The starting design was a 63-residue, three-helix minibinder, modelled against an MPN domain-containing protein from Deinococcus.

Target sequence: MILRIPEVLWKELWSHAFRDAPRECVGLLAGNGNLVQAVYPLINVAHDPTRQYFADPQRLVRAMKVMQSEGMELLGIYHSHPNGPSVPSMTDVRNAEYDVPYLILNLRDAEVGAYLLPSKEQVDVQVA

Starting binder sequence: DEILDKLIDMLEKLLEKHDNKDDKEIKELFRKMADKLLEEIKFDDNFEKYSKLFQNILKIIIR

Helix 1 lay along target V45, F54, P57 and V61, while helix 2 offered a salt bridge from R31 to target E97. Helix 3 covered target L28, L60, M64, L74 and I77, and the tail paired its backbone with target Y53. All structures and binding outcomes here were estimated computationally, and none has been measured.

## Variant 1: L15W

Binder L15, in helix 1, rested against target V45 and F54. Relative to the parent sequence, meaning the best design so far, L15W seemed to leave predicted complex formation essentially unaffected. The tryptophan kept both neighbours, reached target H47 and hydrogen-bonded to the V45 backbone, while binder H18 traded packing on target Q52 for H47. The site apparently had room for a ring without rewarding it, and leucine stayed.

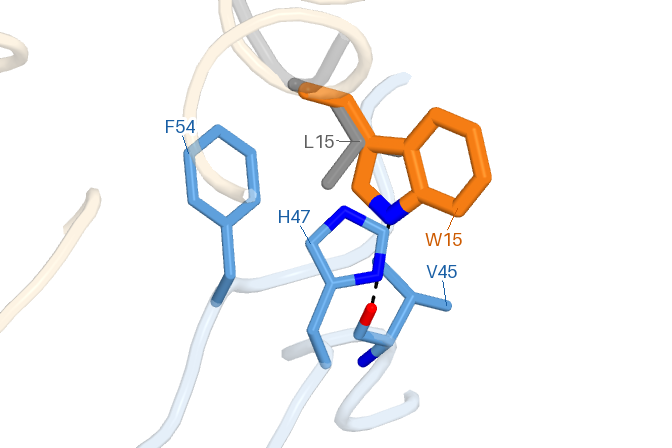
L15W beside target V45, H47 and F54, with the old side chain gray, the new one orange and target residues blue. These views use one predicted model apiece and draw its polar contacts as dashes; only those that persist from model to model count as bonds in the text.

## Variant 2: L11H, I60A, I61Y

Binder L11 touched target P57, I60 sat among target L28, L60, L74 and I77, and I61 grazed target Y53, F54, A55 and L60. These replacements brought a large loss in predicted affinity and were dropped. The binder could not be placed reliably. Lost hydrophobic packing at positions 11 and 60 was a plausible cause, though the effects were not separable.

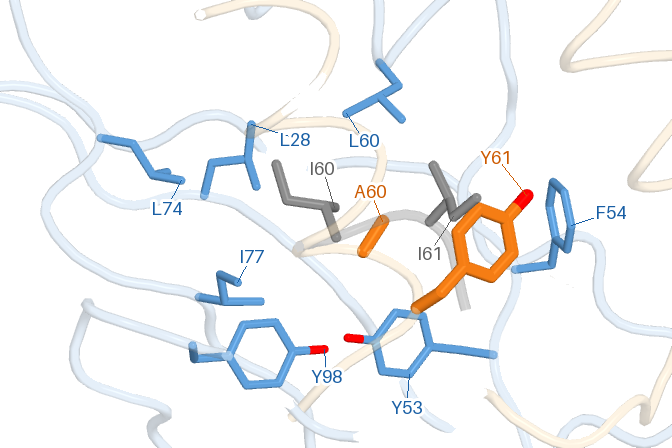
I60A and I61Y laid onto the parent's pose, with target L28, Y53, F54, L60, L74, I77 and Y98.

## Variant 3: L11F, I26E, I60V

Binder L11 and I60 started from those same contacts, and I26, in helix 2, only brushed target F54. This variant was predicted to engage the target far less strongly than the parent sequence and was discarded. No trustworthy pose emerged. Crowding by phenylalanine or a charge in a nonpolar setting might have contributed, but no single replacement could be blamed.

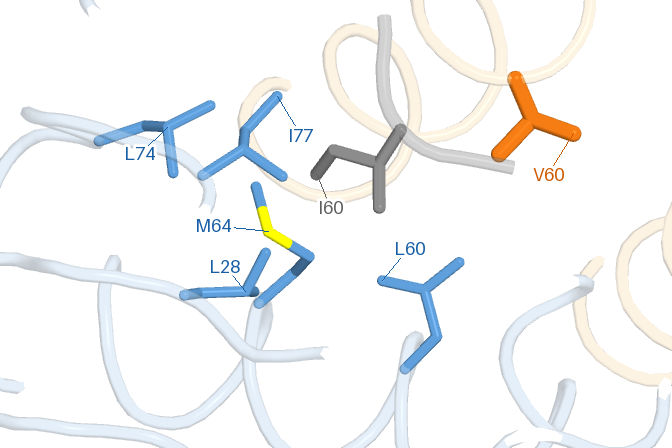
I60V superimposed on the parent's pose, with target L28, L60, M64, L74 and I77.

## Variant 4: L15K, K27R, I57Y

Binder L15 contacted target V45 and F54, K27 lay at the fringe of target N95 and Y98, and I57 leaned on target L60. Together the replacements seemed to disfavor modelled complex formation, so the parent sequence stood. The geometry was uncertain, although charge at 15 or bulk at 57 could have disturbed nonpolar contacts.

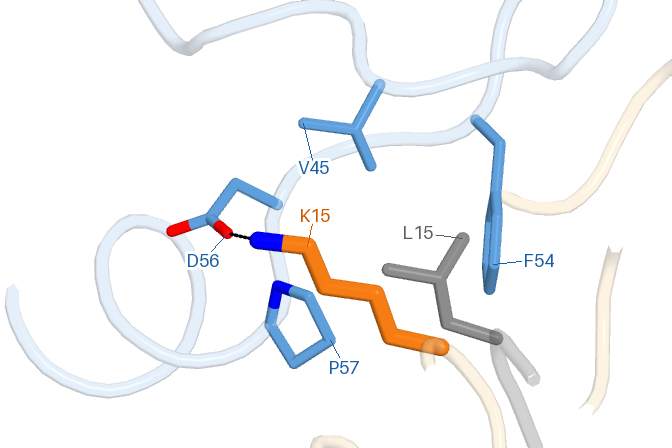
L15K with target V45, F54, D56 and P57.

## Variant 5: E12K

Binder E12, in helix 1, lay against target P57. E12K gave a predicted affinity gain and entered the parent sequence. Lysine kept the proline contact, and binder K27 gained a hydrogen bond to the backbone of target N95. The charge reversal may have improved the overall electrostatics, but the local contacts did not explain the gain.

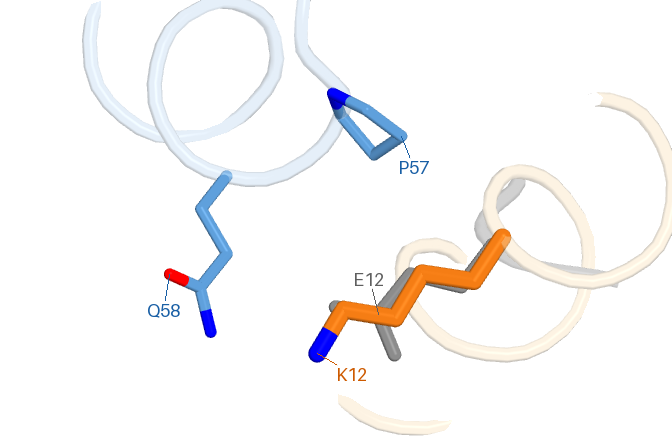
E12K with target P57 and Q58.

## Variant 6: L53T

Binder L53, in helix 3, pressed against target M64. The L53T variant was computed to bind far more weakly than the parent sequence and was set aside. Its placement was unresolved. Threonine is shorter, more polar and less comfortable in a helix, so it probably covered the methionine poorly.

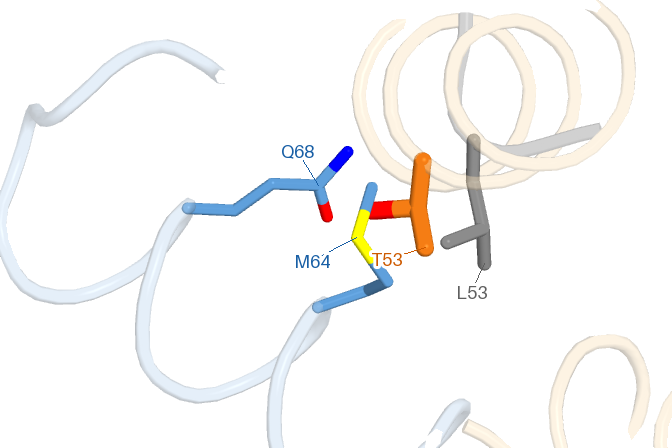
L53T laid onto the parent's pose, with target M64 and Q68.

## Variant 7: I61M

In the current parent sequence, I61, just beyond helix 3, contacted target F54 and shared a backbone hydrogen bond with target A55. I61M seemed to favor predicted complex formation greatly and was carried forward. Methionine made the same contacts, so these alone offered no explanation. Its flexible, unbranched side chain may have fitted the aromatic ring with less strain on the backbone pairing.

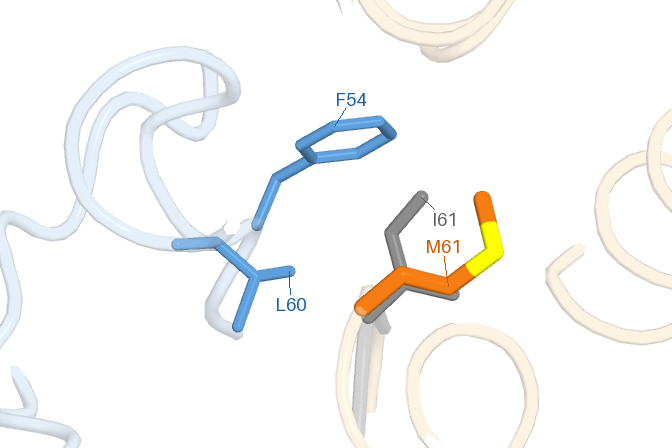
I61M with target F54 and L60.

## Variant 8: D19T, L58I, I60V

Binder D19 touched target H47, and L58 skimmed target Y98. Binder I60 occupied its hydrophobic pocket, with a backbone hydrogen bond to target Y53. Predicted affinity rose, and all three replacements joined the parent sequence.

T19 still met target H47, I58 grazed target E97, and V60 kept its contacts except target L74. Elsewhere, binder K49 regained a backbone hydrogen bond to target Q68, and binder H18 lost its packing on target Q52. Credit could not be assigned, but valine was evidently acceptable here, which suggested that variant 3 had suffered from its other replacements.

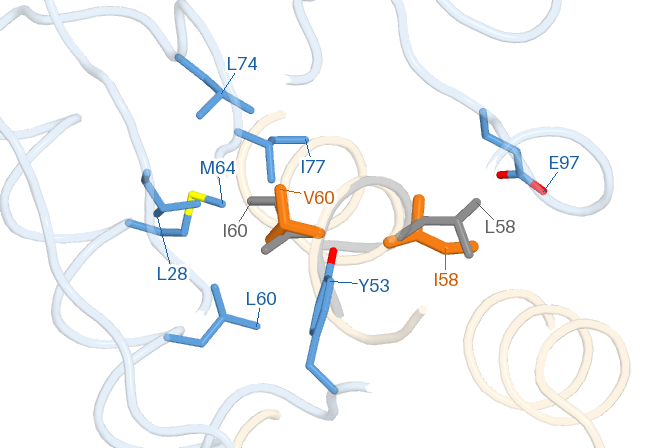
I60V and L58I with target L28, Y53, L60, M64, L74, I77 and E97.

## Variant 9: I8G

Binder I8, in helix 1, sat against target Q58 and V61. The I8G variant was predicted to engage the target much less strongly than the parent sequence, and isoleucine stayed. There was no dependable model of the complex. Glycine removes the side chain and loosens helices, and either effect could have unseated helix 1.

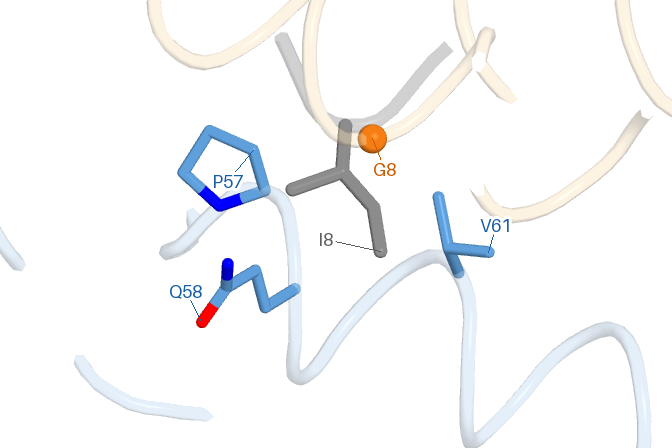
I8G with target P57, Q58 and V61.

## Variant 10: L4F, K12L, T19S

Along helix 1, binder L4 met target V61 and K65, K12 met target P57, and T19 met target H47. The replacements appeared to disfavor computed complex formation sharply and were not kept. With the pose in doubt, the cause remained open: the ring at 4 might have been too bulky, or the earlier benefit of lysine at 12 might have been forfeited.

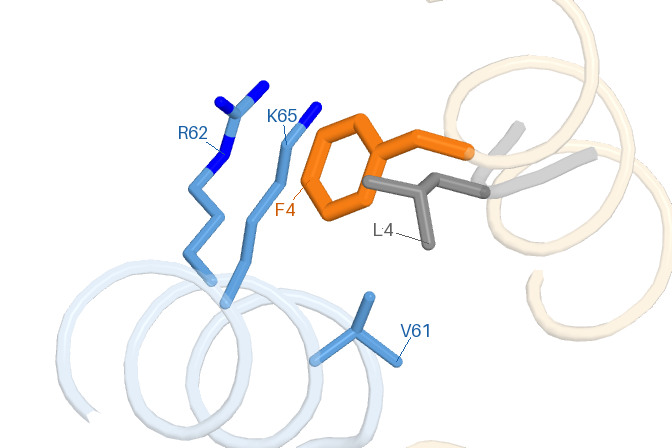
L4F with target V61, R62 and K65.

## Variant 11: K49R

Binder K49, in helix 3, had a backbone hydrogen bond with target Q68. K49R left predicted affinity about level, and lysine was retained. Arginine preserved the bond and added packing against the same glutamine. Either long, basic side chain apparently served equally well.

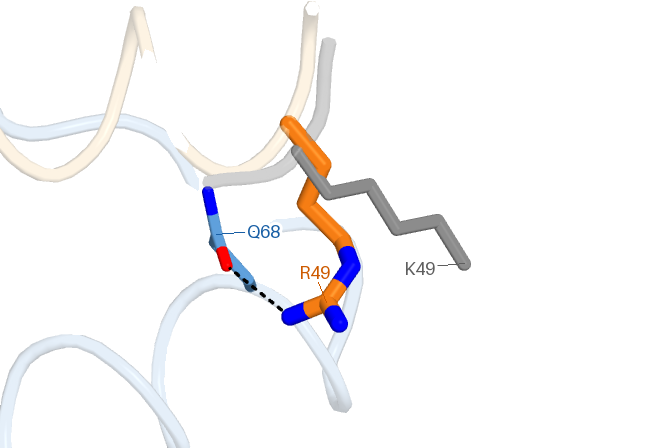
K49R with target Q68.

## Variant 12: K52N

Binder K52, a turn further along, formed a salt bridge with target E73. The K52N variant was expected to bind about as strongly as the parent sequence, which stayed unchanged. Asparagine gave up the bridge and made only glancing contact with target Q68. The ion pair probably contributed little, as is common when water competes for the charges.

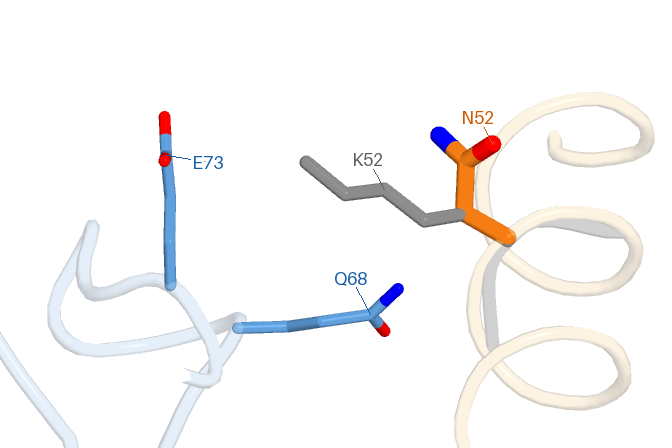
K52N with target Q68 and E73.

## Variant 13: V60A

Binder V60, at the end of helix 3, nestled among target L28, L60 and I77. V60A seemed to disfavor predicted complex formation severely and was rejected. No convincing binding mode was found. Since isoleucine and valine had both been accommodated, alanine was probably too small for the pocket, which may also have hurt variant 2.

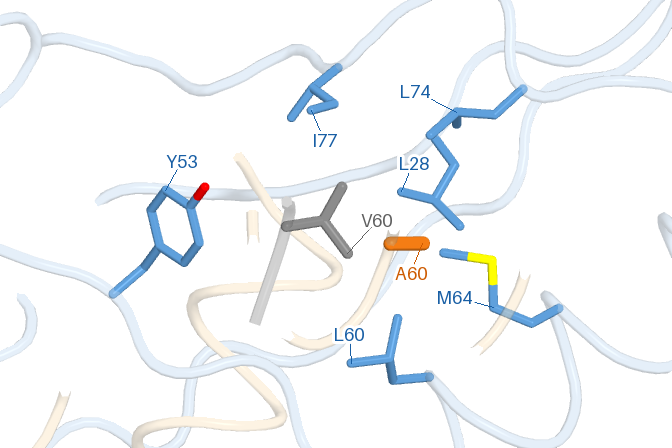
V60A superimposed on the parent's pose, with target L28, Y53, L60, M64, L74 and I77.

## Variant 14: K59D

Binder K59, in helix 3, lay against target Y98 and formed a salt bridge with target D99. K59D produced a loss in predicted affinity, so lysine stayed. Aspartate still touched the tyrosine and binder H18 picked up target F54, but the bridge was gone. Placing an acid near target D99 probably turned attraction into repulsion.

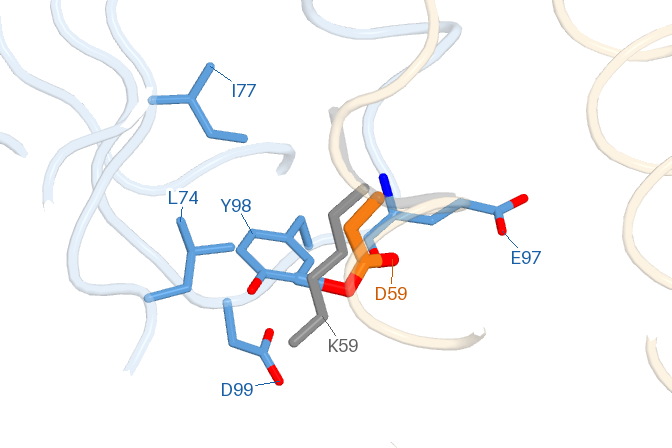
K59D with target L74, I77, E97, Y98 and D99.

## Variant 15: L7V, L11R, I58S

Binder L7 contacted target V61, L11 covered target P57, and I58 scarcely reached target E97. This variant was modelled as binding far less strongly than the parent sequence and was dropped. Its position on the target was unclear. Arginine in a nonpolar contact was a reasonable suspect: every variant altering L11 fared much worse, though none altered it alone.

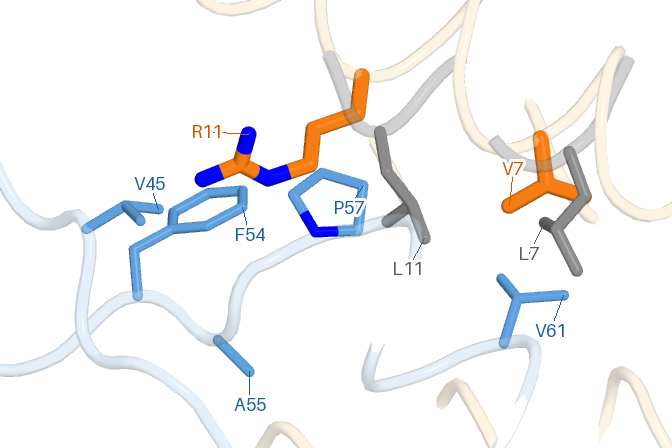
L11R and L7V laid onto the parent's pose, with target V45, F54, A55, P57 and V61.

## Variant 16: M61I

Binder M61 rested on target F54 and paired its backbone with target A55. Returning to isoleucine seemed to disfavor predicted complex formation, and methionine was kept. Isoleucine held those interactions and added packing on target A55 and L60, while binder H18 gained target F54. The added contacts thus did not account for the outcome, which agreed with variant 7 and suggested that side-chain shape mattered more.

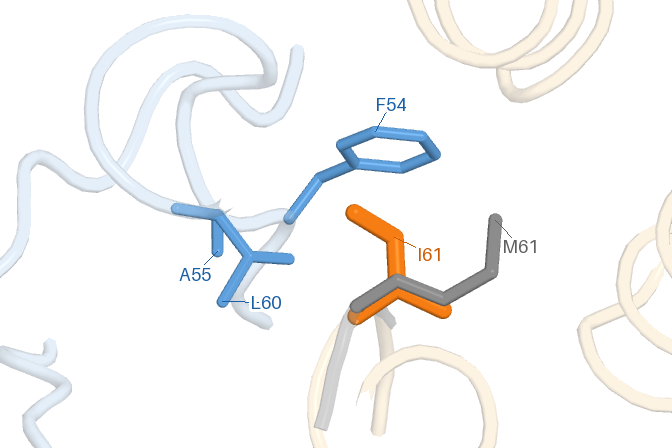
M61I with target F54, A55 and L60.

## The final design

The best design was variant 8, carrying E12K, D19T, L58I, I60V and I61M. It was predicted to bind far better than the start, with a confidently modelled interface.

Final binder sequence: DEILDKLIDMLKKLLEKHTNKDDKEIKELFRKMADKLLEEIKFDDNFEKYSKLFQNIIKVMIR

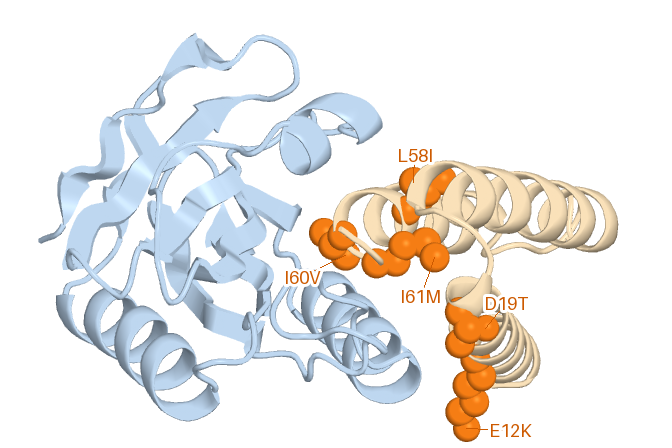
The whole final complex, with the target pale blue, the binder pale orange and side chains that differ from the start as orange spheres.

## What the target wanted

The predictions favored hydrophobic side chains on helices 1 and 3: I8 against target V61, L53 against target M64, and valine or isoleucine at 60 among target L28, L60 and I77. Glycine, threonine and alanine, respectively, were each very costly there. Keeping binder L4, L7, L11 and I57 also looked prudent, though that evidence came only from combined replacements.

In the tail, the predictions preferred methionine to isoleucine at 61, beside target F54, in both directions of the exchange. They also favored lysine over an acid at binder 12, by target P57, and at binder 59, by target D99. Binder positions 15, 49 and 52 accepted tryptophan, arginine and asparagine, respectively, without benefit. Overall, the predictions favored well-fitted nonpolar anchors and those two lysines, while added contacts alone were no assurance of a gain.